# Changing a minibinder against a Puccinia helicase domain

The target is a helicase ATP-binding domain-containing protein from Puccinia coronata f. sp. avenae.

Target sequence: MGLGKTLTTLALILKTSHQARDFGDSPPPFENTSRCGATLVICPKATLTNWEHEITTHFAKNSIPYSIFYGRGRDRIPKETLKSSMVVLTSYDLIGTSGNPLHTKQNTIESLNMEWYRIVLDEAQ

Starting minibinder: MEVIRFRIEADGNEVDVEIIPQIENGKPSLLLTLTGSPSDIKTALEIEKRLKKYLKEMFEFSEKLNQ

Every structure and binding effect described here is predicted by computer rather than measured.

## L34I and S37N

Changing the binder by L34I and S37N gives a predicted loss. On its third strand, I34 keeps leucine's backbone hydrogen bond to target I119. In the following loop, S37 rests against target F23, whereas N37 only grazes it. That looser fit may matter, although binder S39 gains a hydrogen bond to target W116. Neither change is kept.

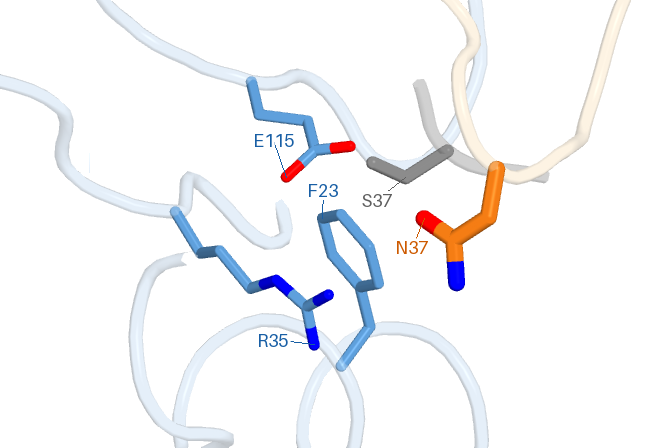
S37N beside target F23, R35 and E115, with the old side chain gray, the new one orange and target residues blue. Only one of the repeated predictions is pictured each time, with dashes for its possible hydrogen bonds; the text follows the consensus of the predictions, so the two can differ.

## L32T, I41L and L45E

With L32T, I41L and L45E, the binder is predicted to bind much more weakly, so the starting design stays. Originally, strand residue L32 lies against target L121, while helix residues I41 and L45 cover target I109, Y92 and L121. The variant cannot be placed reliably. Bringing polar and charged groups to this greasy surface is a plausible cause, though reshaping position 41 may also contribute.

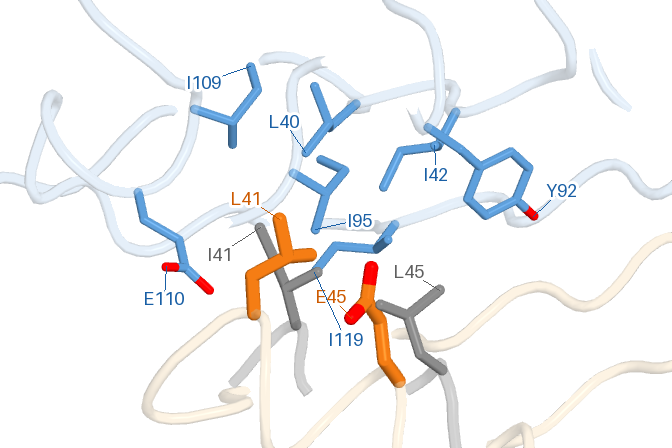
I41L and L45E with target residues including Y92, I95, I109 and I119.

## Q22D, L32V and P38I

Together, Q22D, L32V and P38I are predicted to be helpful. D22, on the second strand, eases away from target K5, and V32 keeps the backbone bond to target L121 with less side-chain contact. In the loop, I38 trades proline's contact with target E115 for a light touch on W116 and I119, while binder S39 takes over at E115. Removing a rigid proline may let the loop settle, but no change is tested alone. This becomes the best design so far.

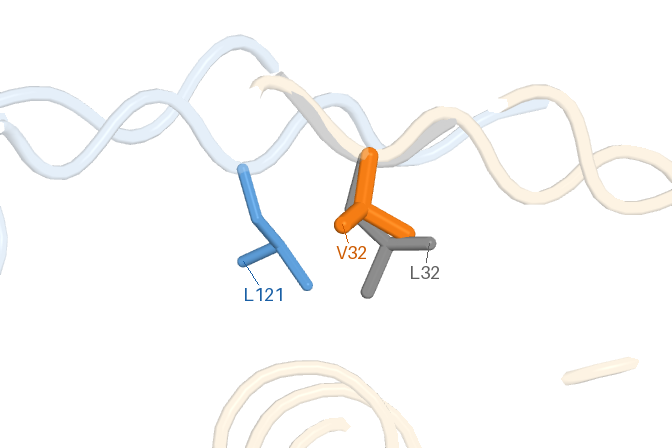
L32V next to target L121.

## E18Q, L34F and E48M

Predicted binding is essentially unchanged by E18Q, L34F and E48M, which are not adopted. Binder position 18 stays peripheral, and F34 adds contact with target L121. On the helix, M48 removes a negative charge near target E123 but gives up a hydrogen bond to target Y92. These gains and losses may cancel.

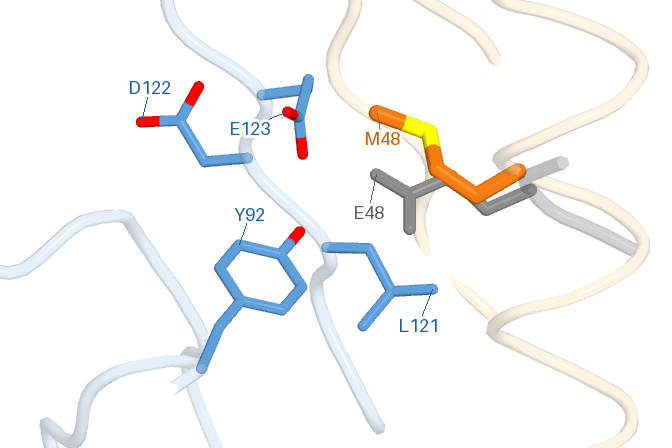
E48M among target Y92, L121, D122 and E123.

## I20V and E24D

The variant carrying I20V and E24D is predicted to bind more weakly and is dropped. Both changes shorten second-strand side chains. I20 leans on target K5 and T8, while V20 only brushes K5. D24 retains glutamate's charge but loses its salt bridge to K5, suggesting that reach matters here.

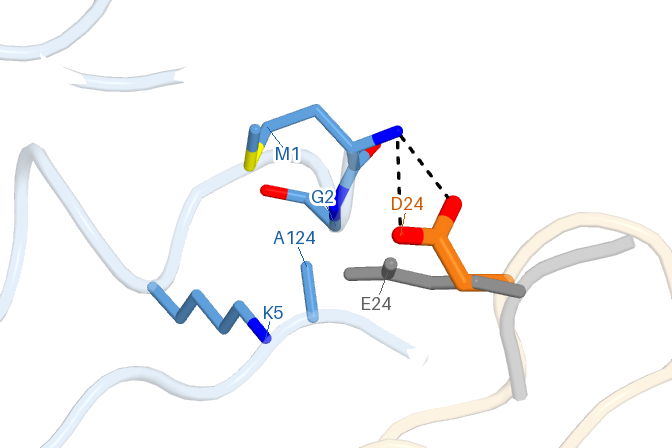
E24D with target M1, G2, K5 and A124.

## T35E and I41L

A large predicted loss follows T35E and I41L, so both are discarded. The local contacts do not explain it: E35 forms a salt bridge with target R118, and L41 adds target I119 to its neighbors I95 and I109. Elsewhere, binder E48 loses its bond to target Y92, and binder I20 and A44 lose contacts, hinting at a shifted fit. I41L has now appeared in two large predicted losses, though never alone.

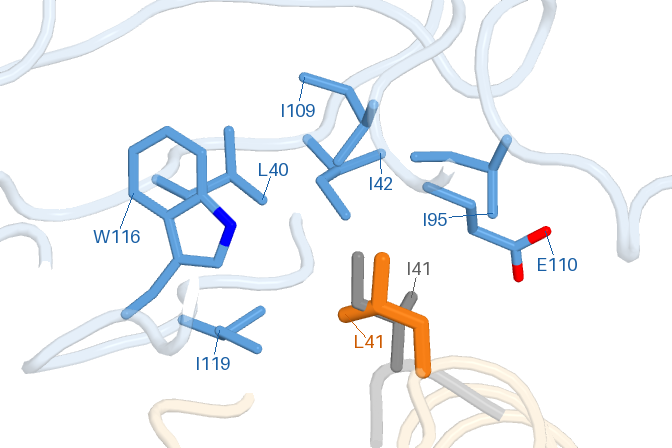
I41L amid target residues including I95, I109 and I119.

## T33I and E48K

T33I and E48K are predicted to be harmless, with no gain to carry forward. On the third strand, I33 keeps threonine's contacts with target R118 and V120 and also reaches T9 and L12. K48 turns a like-charge pairing with target E123 into a salt bridge, but losing the hydrogen bond to target Y92 may offset that.

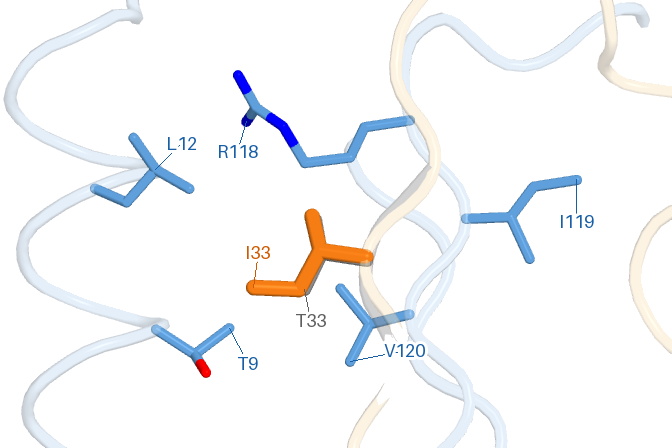
T33I with target T9, L12, R118, I119 and V120.

## P28N, L31A and L34Y

Combining P28N, L31A and L34Y is predicted to be very harmful, and none is retained. All lie on the third strand, where L31 nestles among target K5, W51, V120 and D122. Alanine would probably leave that site underfilled, but no dependable bound structure emerges to show which change is responsible.

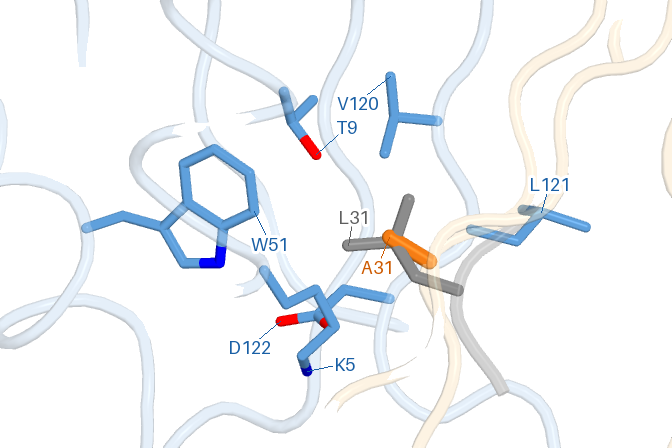
L31A with target residues including K5, W51, V120 and D122.

## E18K and L31A

Pairing E18K with L31A produces a predicted loss, and the pair is set aside. K18 makes fuller contact with target L12 than glutamate does. A31, however, keeps only target K5, letting go of W51, V120 and D122. Leucine's nonpolar bulk therefore looks valuable, even though the alanine change is not isolated.

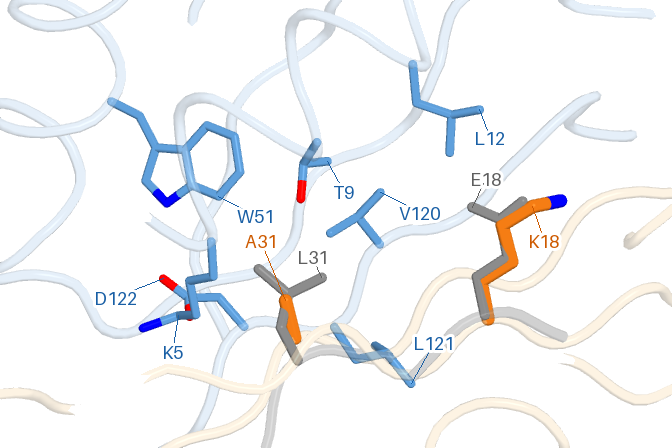
L31A and E18K with target residues including K5, L12, W51 and V120.

## T33V

On its own, T33V makes no real difference to predicted binding, so threonine stays. Valine has nearly the same shape and meets the same target residues, R118 and V120. The threonine hydroxyl appears dispensable, consistent with the earlier isoleucine variant.

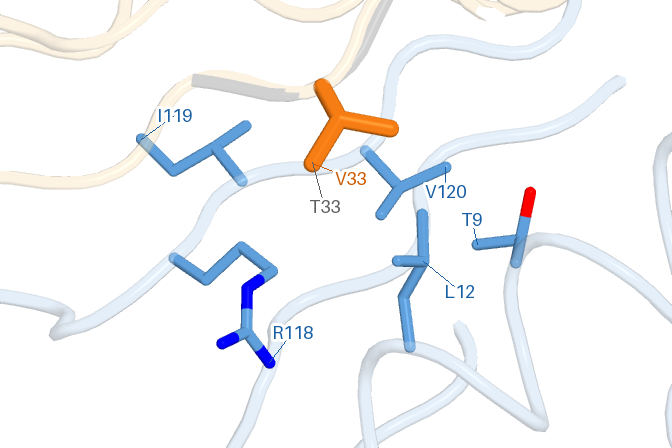
T33V beside target T9, L12, R118, I119 and V120.

## S37G

With S37G alone, the binder is predicted to bind more tightly. Serine only skims target R35 and E115, whereas glycine makes a backbone hydrogen bond to target Y117. Binder I38 gains another to target W116, and binder N13 bonds to target E115. Glycine can adopt backbone angles that other residues find difficult, which probably lets the loop extend the strand pairing. This is now the best design so far.

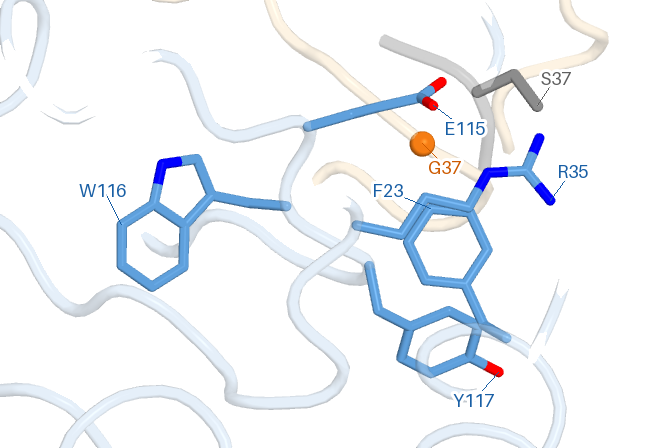
S37G near target F23, R35, E115, W116 and Y117.

## S29Y and T35Q

S29Y and T35Q bring a large predicted loss and are rejected. Q35 preserves threonine's contacts with target Y117 and R118. Earlier in the same strand, Y29 reaches target D122, E123 and A124 but sacrifices serine's hydrogen bond to target K5. Binder E24 also loses its salt bridge to that lysine. The bulky ring may disrupt this polar cluster.

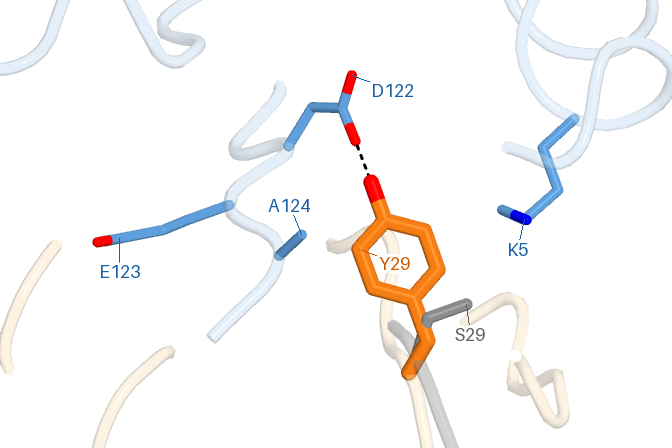
S29Y with target K5, D122, E123 and A124.

## L34R

The single change L34R is predicted to be severely harmful, so leucine remains. L34 pairs its backbone with target I119, and the arginine variant has no trustworthy placement. Since a variant with phenylalanine here is tolerated, a charge beside the nonpolar target I119 and L121 is a likelier problem than size alone.

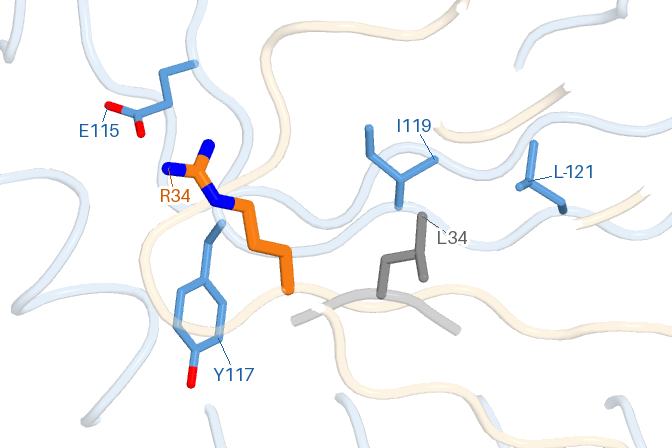
L34R laid onto the earlier design's pose, with target E115, Y117, I119 and L121.

## P28L and L30M

A predicted gain comes with P28L and L30M, making this the best design so far. Direct contacts explain little: L28 just reaches target E123, and M30 remains as marginal as leucine. Binder D22 and E24 gain contact with target K5 and M1, respectively, while binder K52 loses its salt bridge to target E123. Replacing proline, which fits strands poorly, may help the third strand settle.

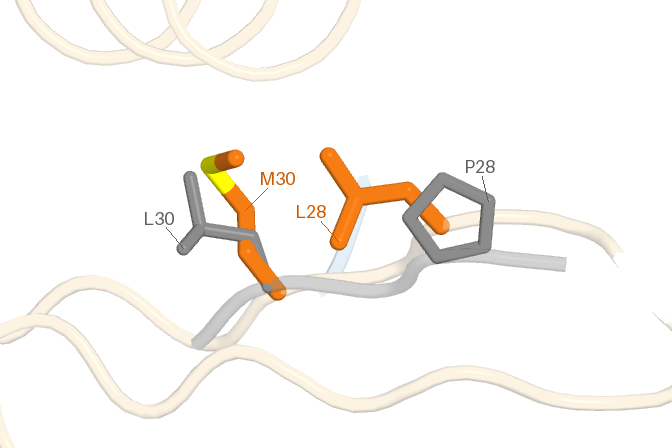
L30M and P28L, with no target residue close enough to be drawn.

## I20A, D22Q and V32E

The binder is predicted to bind more weakly with I20A, D22Q and V32E, which are left behind. A20 loses isoleucine's hold on target K5 and T8, while Q22 still meets K5. E32 keeps the backbone bond but places a charge against the nonpolar target L121. Either the lost bulk or the added charge could be responsible.

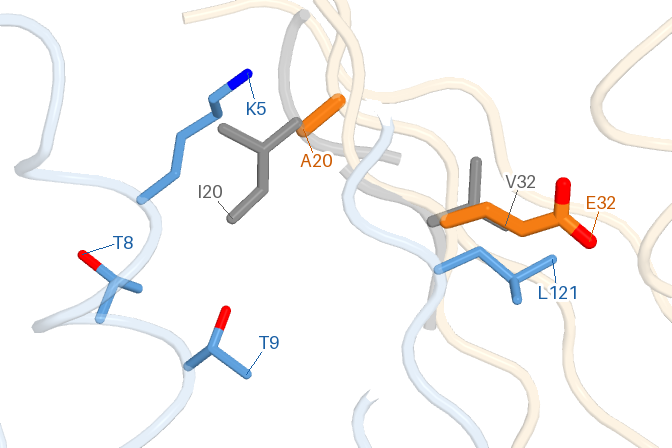
V32E and I20A with target K5, T8, T9 and L121.

## I20F, E48K and L51I

I20F, E48K and L51I leave predicted binding about level and are not taken up. F20 covers target K5 and T8 as isoleucine does. K48 again exchanges the hydrogen bond to target Y92 for a salt bridge to target E123. Binder position 51, on the helix, has no lasting target contact with either side chain.

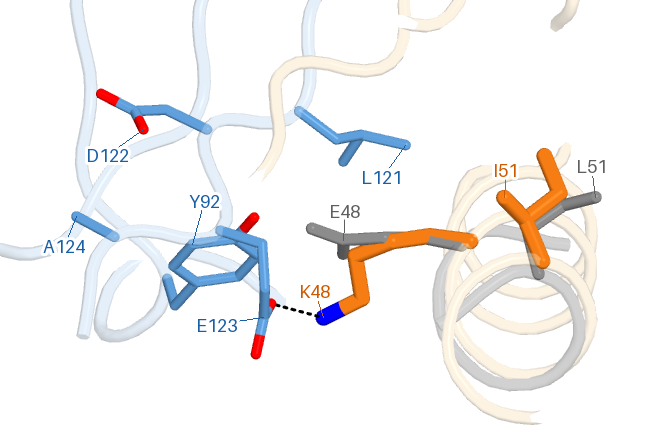
E48K and L51I with target Y92, L121, D122, E123 and A124.

## The design with Q22D, P28L, L30M, L32V, S37G and P38I

The best design overall carries these six changes and is predicted to bind much more tightly than the start, with a confidently modelled interface.

Final sequence: MEVIRFRIEADGNEVDVEIIPDIENGKLSMLVTLTGGISDIKTALEIEKRLKKYLKEMFEFSEKLNQ

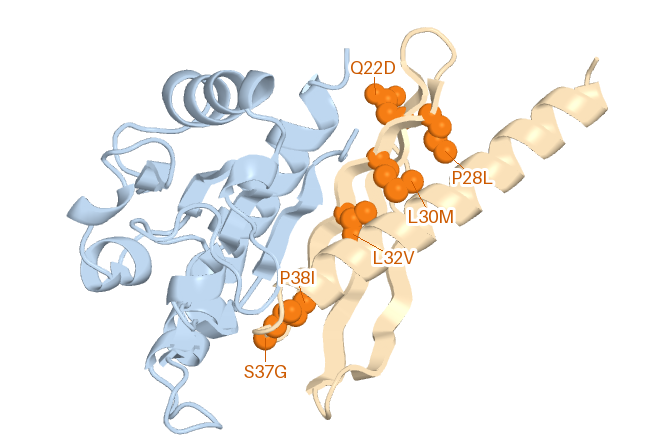
The whole final complex, with the target pale blue, the binder pale orange and side chains that differ from the start as orange spheres.

## What this target wants from a binder

The predictions favor a binder strand whose backbone, at positions 32 and 34, pairs with target L121 and I119. The following loop continues that pairing to target Y117 and W116, and glycine at binder position 37 is the only change with a predicted gain in isolation.

Around this backbone, the favored binder keeps nonpolar side chains: L31 against target W51 and V120, I41 and L45 over target Y92, I95 and I109, and isoleucine or phenylalanine at 20 beside target K5 and T8. Small polar residues at binder positions 29 and 35 supply hydrogen bonds to target K5 and R118, while binder positions 33 and 48 tolerate alternatives.

The clearest thing to avoid on the binder is arginine at 34. Combined changes also argue, less certainly, against shrinking 20, 24 or 31, a bulky 29, leucine at 41, and polar or charged residues at 32 or 45. An extra salt bridge is no guarantee of a predicted gain.